# A nanobody against a lipocalin-like protein from Winogradskyella

Target sequence: MKITFKAFLILCLMGGTSACSDNDKSKVIGVWELTTRTIAIPFDVNEDGVANTNLVEEIDCNSLETLTFEENGSVYSGNEASVLMQFYKNNEDDTYGLQVDCNKESLISFASSYDEVNANTVQISGRNYEIQGDTMTVVFENAITIYNEDFSEALETKDLTLIYTK

Starting nanobody (VHH): QVQLVETGGGLVQPGGSLRLSCTASGFTFRFYAMNWVRQAPGKGLEWLSSINAGGLDTTYADSVKGRFTISRDNAKNTLYLQMNSLQPDDTAVYFCARSAGPYFSGLFDYWGQGTQVTVSS

Structure prediction before any mutation:
């Protein structure tokens, strides 16, 4: 029998810490929306004749992707759909292509802890997110694999940059 | 249908090592980031480690950094967790979980059944 878990929340473990105060707000607390997703290559996924390096402008899975930071030290992601991005290079002219699949199957949000390393850096799961004003930037090095056209061979990797805005 | 099957759990003495495997089927494994998560008796879930679709980008929770190593073999559709220097508080059910895309975003869409790891004298 397969067991599919829905959503999990890691609660702040505390003996008597129910007095965590709303008045101790860090600038990181709140909801940050994903406004940039890029590998620094323009794509015209929605076929409107305009290629864009920001994949948020090119992909519409009818879902808002967010990070929510809570005063209790928890952070979690939210959206209503998963976005599968499959990057490839055309054999004929070495241009890049992207296939997108939006999947609204059961989503499970996993809460993590965050640490404020300093005034401009928060760390989630060993990875630094850099804050400047109302933006938060993270780079996932070598996170995206570019394949050949039939997806049989990995050709190269690219860094993925996400920018969240508050 | 998506299936994730964990194996390799068991009883081990403190200081010992185990290697967990998670065999995937029903989807194109190499397109998805993968994760290890555990649940100790009477506790909530704890995220341990993630690996991107290509296998090059790994992250670890502080509780396991330096002791556990995540890896994957995309040709065999298998995810691994090498666990060293095991201690009694590593006792838990260990699950593999599929991320909703090629990188860790905190959203998992499928989980395995789990494998029990017990660290005891």
């Amino acid at each position: 029998m397969k067991i599919t878990f829905k959503a999990f929340l890691i609660l702040c473990l505390m003996g008597g810490t129910s007095a965590c105060s709303d008045n101790d707000k860090s600038k990181v607390i709140g909801v940050w929306e994903l406004t940039t997703r890029t590998i620094a290559i323009p794509f015209d996924v929605n076929e409107d004749g305009v290629a864009n390096t920001n994949l948020v402008e090119e992909i519409d899975c009818n879902s808002l992707e967010t990070l929510t930071f809570e005063e209790n030290g928890s952070v979690y992601s939210g959206n209503e759909a998963s976005v599968l991005m499959q990057f490839y290079k055309n054999n004929e002219d070495d241009t890049y292509g992207l296939q997108v699949d939006c999947n609204k199957e059961s989503l499970i949000s996993f809460a993590s802890s965050y640490d404020e390393v300093n005034a401009n850096t928060v760390q989630i799961s060993g990875r630094n997110y850099e804050i400047q004003g109302d933006t938060m930037t993270v780079v996932f090095e070598n996170a995206i694999t570019i394949y050949n056209e039939d997806f049989s061979e990995a050709l190269e990797t690219k860094d993925l940059t996400l920018i969240y805005t508050k | 249908q998506v299936q994730l099957v964990e194996t390799g759990g068991g009883l081990v003495q403190p200081g010992g090592s185990l290697r967990l495997s998670c065999t995937a089927s029903g989807f194109t494994f190499r397109f998805y980031a993968m994760n290890w998560v555990r649940q100790a008796p009477g506790k909530g879930l704890e995220w341990l480690s993630s690996i991107n679709a290509g296998g090059l980008d790994t992250t670890y929770a502080d509780s396991v950094k330096g002791r556990f190593t995540i890896s994957r073999d995309n040709a065999k559709n298998t995810l691994y967790l090498q666990m060293n220097s095991l201690q009694p508080d590593d006792t838990a059910v260990y699950f593999c979980a599929r991320s909703a895309g090629p990188y860790f975003s905190g959203l998992f869409d499928y989980w395995g059944q789990g494998t029990q790891v017990t660290v005891s004298s």

Residues are numbered sequentially along each chain, without an antibody scheme. The site spanned several target strands and loops. The binder's CDR1 faced target Gln86, Tyr147 and Phe151, while CDR2 met target Arg127, Asn142 and Ala143. CDR3 stretched from a hydrophobic patch around target Phe140 to the loop carrying target Phe110.

All structures and effects here were computed rather than measured, with each outcome resting on how a predicted interface was rated. Mutations were made in the binder, always on the best design so far, called the baseline.

## CDR1, CDR3 and the aromatic patches

Phe31→Leu with Phe108→Ile gave a far poorer predicted binder. Phe31 had rested against target Gln86, Tyr147 and Phe151, and Phe108 against target Phe110. Both replacements stayed hydrophobic but gave up a ring. Lost aromatic packing may have mattered, although the mutant could not be placed reliably enough to tell.

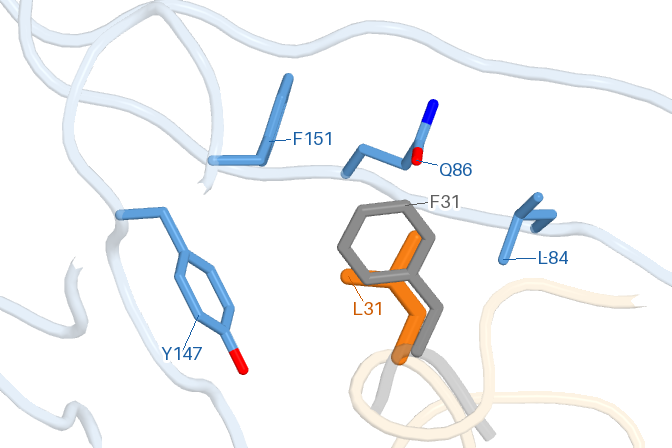
Phe31→Leu near target Gln86, Tyr147 and Phe151, with the old side chain gray, the new one orange and target residues blue. The close-ups each come from a single predicted structure, whose polar contacts are dashed; some don't hold up in repeat predictions, and the text doesn't count them.

Arg98→Ser with Ser105→His was computed to be strongly unfavorable. Arg98 had only grazed target Asn103, while Ser105 had made a backbone hydrogen bond to target Ser77. A histidine ring might have crowded that close approach, but the new binding geometry was uncertain.

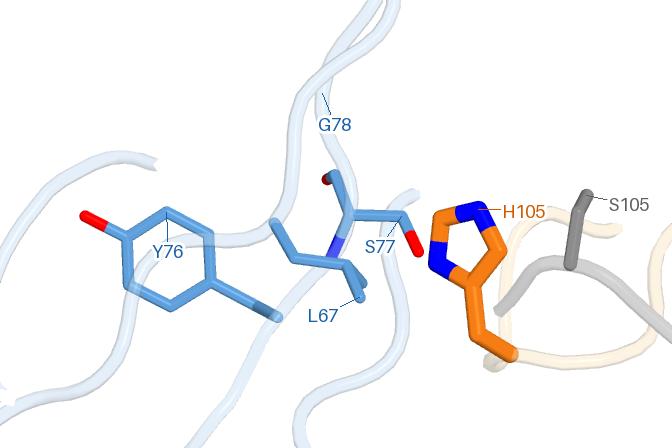
Ser105→His, overlaid on the baseline pose, near target Leu67, Tyr76 and Ser77.

Arg30→Tyr and Phe104→Arg were together predicted to be highly deleterious. Arg30 had lain against target Tyr147 and hydrogen-bonded to the backbone of target Phe151. Phe104 had made only glancing contact with target Ser125 and Phe140. No dependable pose emerged, so the cost of a charge near this hydrophobic surface remained a conjecture.

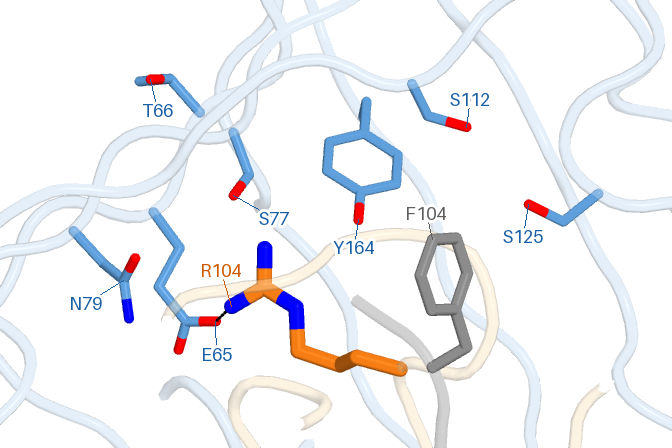
Phe104→Arg near target Glu65, Ser77 and Ser125.

Combining Phe31→Ser with Asp57→Pro made a much poorer predicted binder. The mutant, whose placement was unresolved, lacked both the ring at position 31 and the carboxylate that had formed a salt bridge with target Arg127. Either loss could have contributed, as could proline's constraint on CDR2.

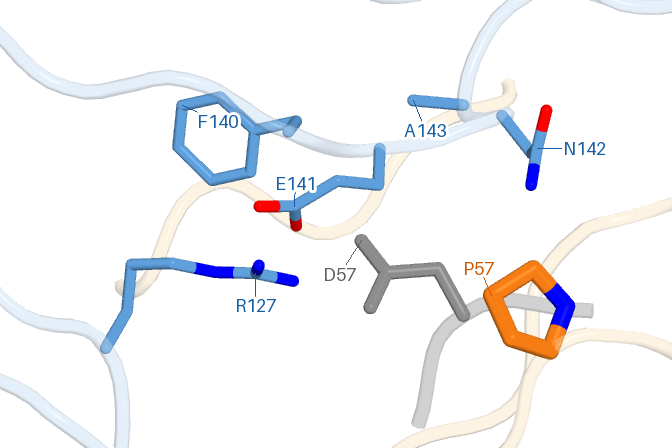
Asp57→Pro near target Arg127, Asn142 and Ala143.

## CDR2 and the base of CDR3

The triple mutant Asp57→Trp, Ala100→Thr and Phe108→Trp was computed to be very unfavorable. It removed the salt bridge and enlarged the side chains lying against target Ser82 and Phe110. Crowding was plausible, though there was no trustworthy complex in which to check it.

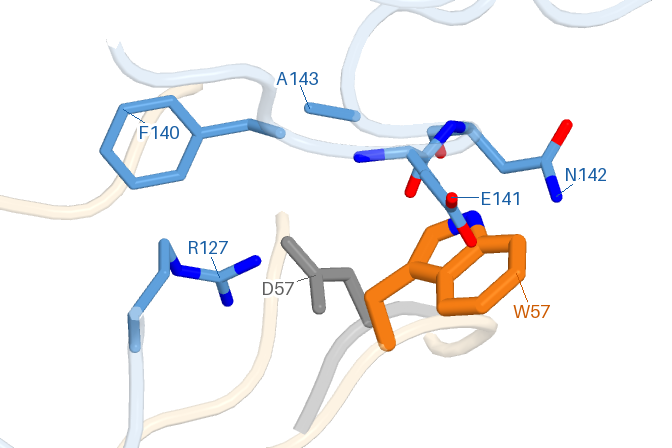
Asp57→Trp, overlaid on the baseline pose, near target Arg127 and Ala143.

Leu107→Pro with Phe108→Gly was predicted to be deleterious. Leu107 had touched target Ser77, Asn79 and Ser109, and the Phe108 backbone had paired with that of target Ile108. Proline restricts a backbone and glycine loosens it, so the pair may have reshaped this segment as well as removing packing. Its new position was unclear.

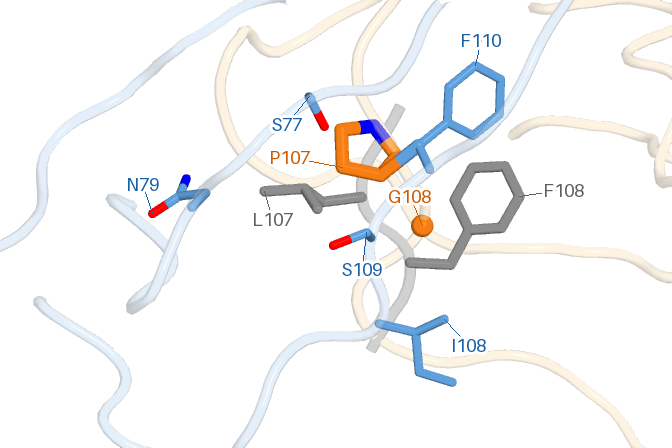
Leu107→Pro and Phe108→Gly near target Ile108, Ser109 and Phe110.

## CDR1 and the middle of CDR3

Phe31→Tyr with Thr59→Tyr yielded a far poorer predicted binder. One mutation added a hydroxyl beside target Gln86, Tyr147 and Phe151. The other put a large ring where threonine had just brushed target Ser125 and Arg127. Without a credible new pose, the contacts did not explain so large an effect.

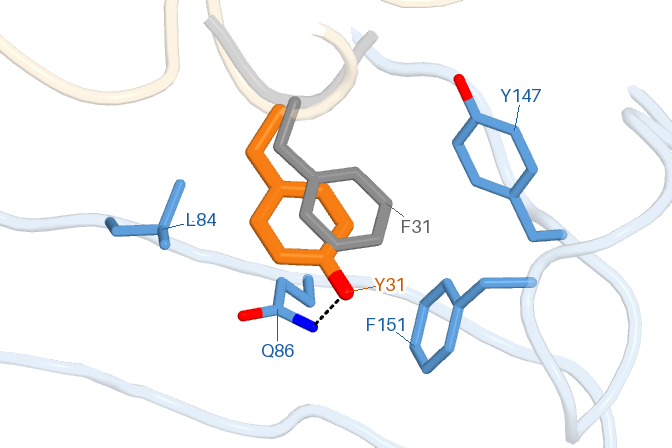
Phe31→Tyr near target Leu84, Gln86, Tyr147 and Phe151.

Phe31→Ile with Pro102→Thr was computed to be favorable and replaced the starting design as the baseline. Ile31 kept only the contact with target Gln86, while neighboring Arg30 gained a hydrogen bond to that residue and packing against target Phe151. Pro102 had leaned on target Ile144, whereas Thr102 hydrogen-bonded to the backbone of target Met85. Unlike proline, threonine can donate hydrogen bonds, which probably suited this strand, although neither mutation was tested alone.

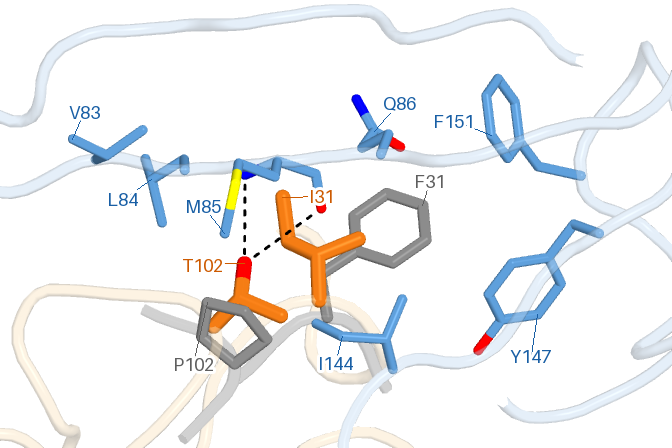
Phe31→Ile and Pro102→Thr near target Met85, Gln86 and Ile144.

On this baseline, Gly101→Pro, Gly106→Gln and Phe108→Trp were predicted to be severely deleterious. Gly101 had skimmed target Ser82 through Leu84, and the Gly106 and Phe108 backbones had bonded to those of target Phe110 and Ile108. The mutant had no well-defined placement. Glycine permits tight turns and close approaches, which its replacements may have prevented.

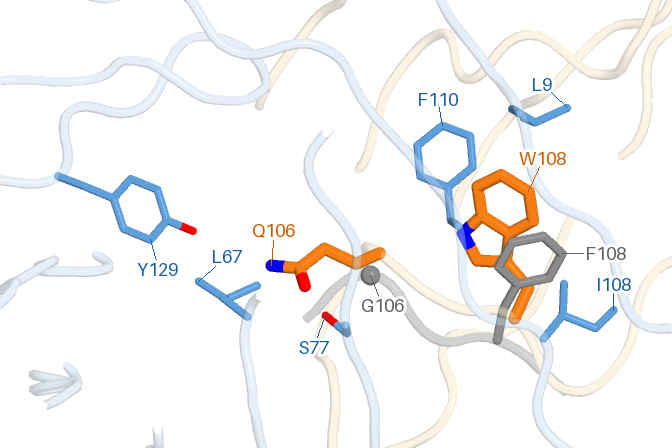
Gly106→Gln and Phe108→Trp, overlaid on the baseline pose, near target Ile108 and Phe110.

Leu56→Ser, Tyr103→Met and Asp109→His produced a much poorer predicted binder. Leu56 had touched target Asn142, and Asp109 had hydrogen-bonded to target Asn103. Tyr103 had nestled among target Met85, Phe140, Leu160 and Leu162 while bonding to target Arg37. Flexible methionine may have filled that patch less well, but the new pose was too uncertain to judge.

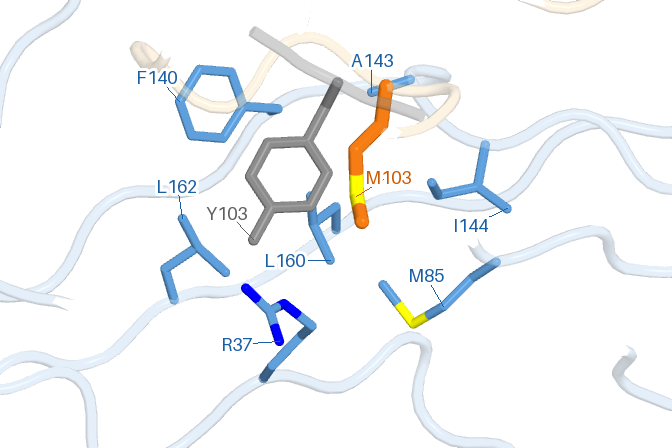
Tyr103→Met near target Arg37, Met85, Phe140, Leu160 and Leu162.

Arg30→Met, Ile31→Phe and Asn52→Ser gave a better predicted binder, and all three joined Thr102 in the baseline. Met30 lost arginine's hydrogen bond to target Gln86 but stayed against target Tyr147 and Phe151. The restored Phe31 reached target Leu84 and Phe151 as well as Gln86. Ser52 still touched target Ala143, without asparagine's hydrogen bonds to the target backbone. Meanwhile, Thr102 gained backbone pairing with target Val83 and packing against target Met85. These gains may have outweighed the lost polar contacts.

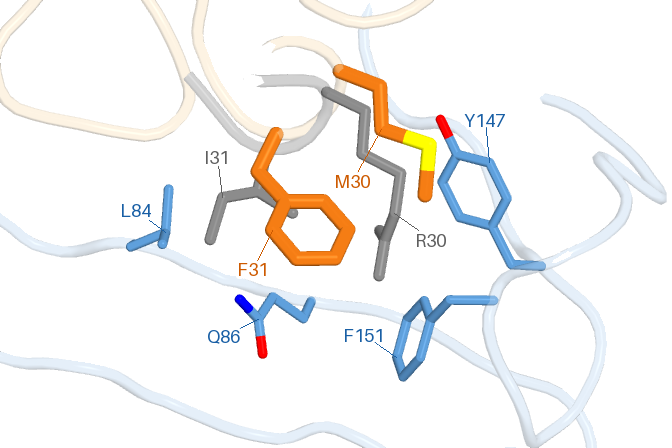
Ile31→Phe and Arg30→Met near target Leu84, Gln86, Tyr147 and Phe151.

## CDR3 along the target backbone

Gly101→Ser, Thr102→Phe and Gly106→Tyr were computed to be strongly unfavorable. Phe102 found contacts with target Met85, Phe87 and Ile144, and Tyr106 with target Ile124. However, the old residues' hydrogen bonds to target Ser82, Val83, Met85 and Phe110 disappeared, along with several CDR2 contacts. Added hydrophobic bulk apparently could not replace a close backbone fit.

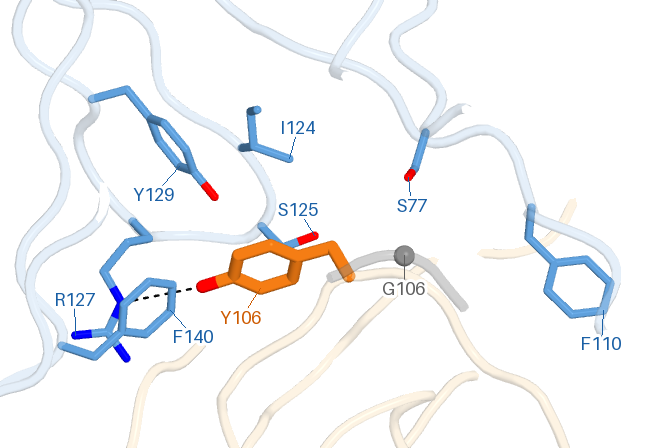
Gly106→Tyr near target Phe110, Ile124 and Ser125.

With Ala100→Ser, Thr102→Gly and Leu107→Phe, the nanobody was a poorer predicted binder. Ser100 bonded to target Ser109 instead of Ser82, and Gly102 lost threonine's hold on target Val83 and Met85. Phe107 reached a broader surface that included target Leu67, Val75 and Ile124. The pose shifted, and Met30, Trp47 and Ser52 each lost a contact, suggesting that a local gain came at the expense of the overall fit.

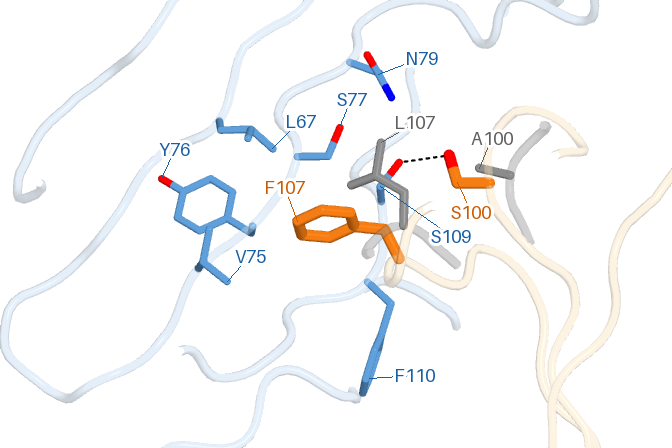
Leu107→Phe and Ala100→Ser near target Leu67, Val75 and Ser109, with the old binder overlaid on the new pose.

Ala100→His, Phe104→Asn and Gly106→Asn were predicted to be deleterious. His100 touched target Ser82 without the former backbone hydrogen bond, position 104 remained peripheral, and Asn106 preserved the backbone pairing with target Phe110. The cost may have arisen partly nearby, where Ser105 lost its bond to target Ser77 and Trp111 left target Ile108.

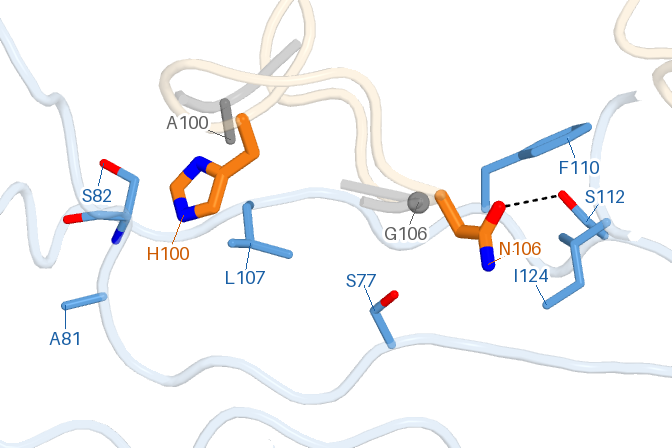
Gly106→Asn and Ala100→His near target Ser77, Ser82 and Phe110.

## CDR2 and the neighboring loops

Leu56→Asn with Tyr110→Gln was predicted to be about neutral, and the baseline was kept. Asn56 retained the contact with target Asn142 but not Thr157, and neither residue at binder position 110 engaged the target steadily. Ala100 also lost its bond to target Ser82, suggesting that these lost contacts contributed little.

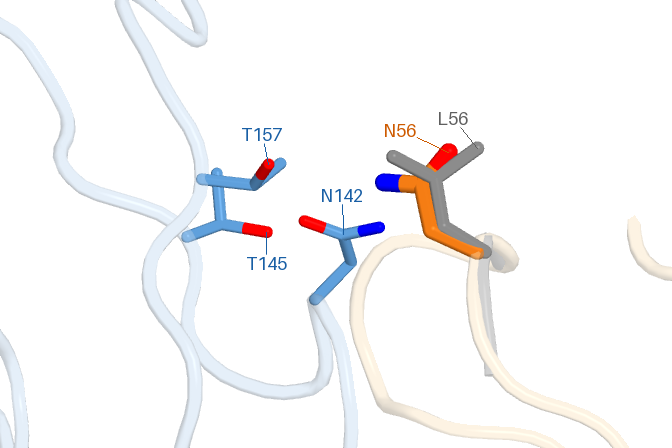
Leu56→Asn near target Asn142, Thr145 and Thr157.

Met30→Val, Ser52→Leu and Thr59→Gln made a far poorer predicted binder. Thr59 had bonded to the backbone of target Ser125 and lain against target Gly126 and Arg127, a fit that longer glutamine might have missed. Valine may also have fallen short of target Tyr147 and Phe151, or leucine crowded target Ala143. No reliable pose distinguished these possibilities.

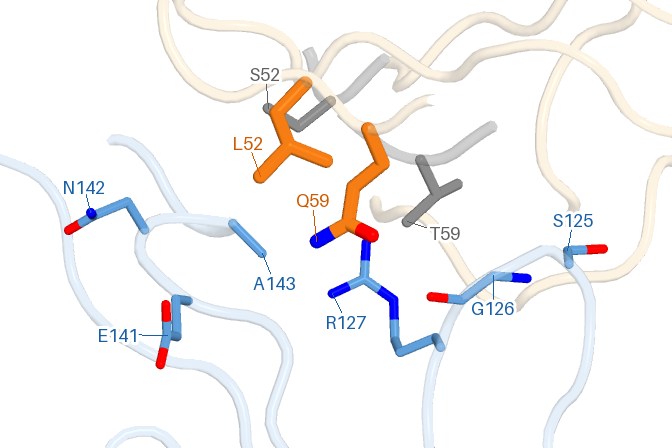
Thr59→Gln and Ser52→Leu near target Ser125, Arg127 and Ala143.

Met30→Arg, Thr102→Ser and Phe104→Tyr were computed to be unfavorable. Arg30 recovered its original hydrogen bonds to target Tyr147 and Phe151, and Tyr104 made only light contact. Ser102 kept a hydroxyl yet lost the bonds to target Val83 and Met85, so threonine's methyl group may have helped seat the loop against the strand.

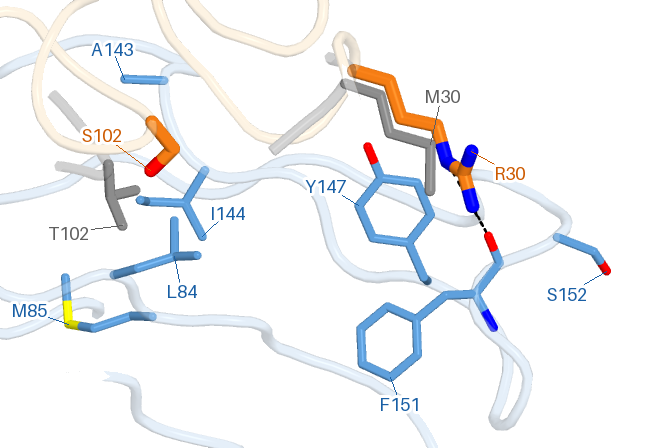
Thr102→Ser and Met30→Arg near target Met85, Tyr147 and Phe151.

## The whole interface

The best design overall: QVQLVETGGGLVQPGGSLRLSCTASGFTFMFYAMNWVRQAPGKGLEWLSSISAGGLDTTYADSVKGRFTISRDNAKNTLYLQMNSLQPDDTAVYFCARSAGTYFSGLFDYWGQGTQVTVSS

It carried Arg30→Met, Asn52→Ser and Pro102→Thr, and was a far better predicted binder than the start, with a confidently modelled interface.

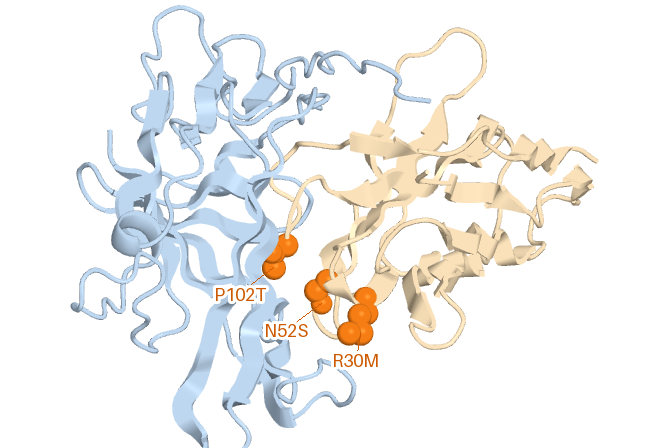
The final complex, with the target pale blue, the binder pale orange and side chains that differ from the start as orange spheres.

Because mutations always came in groups, preferences at single positions remained inferences. The predictions favored a CDR3 that followed the target closely: threonine at 102 bonded to target Val83 and Met85, small residues at 100, 101, 105 and 106, and backbone pairing from Gly106 and Phe108 to target Phe110 and Ile108.

Around that core, they favored hydrophobic side chains: Met30 and Phe31 against target Phe151 and its neighbors, Tyr103 in the patch around target Phe140, and Phe108 with framework Leu45 and Trp47 around target Phe110. In CDR2, the favored design held a small Ser52, an acidic Asp57 opposite target Arg127 and a hydrogen-bonding Thr59, while binder positions 56 and 110 tolerated polar replacements. The predictions disfavored combinations that enlarged the small CDR3 residues, introduced prolines, removed the salt bridge, or replaced Thr102, Tyr103, Leu107 or Phe108.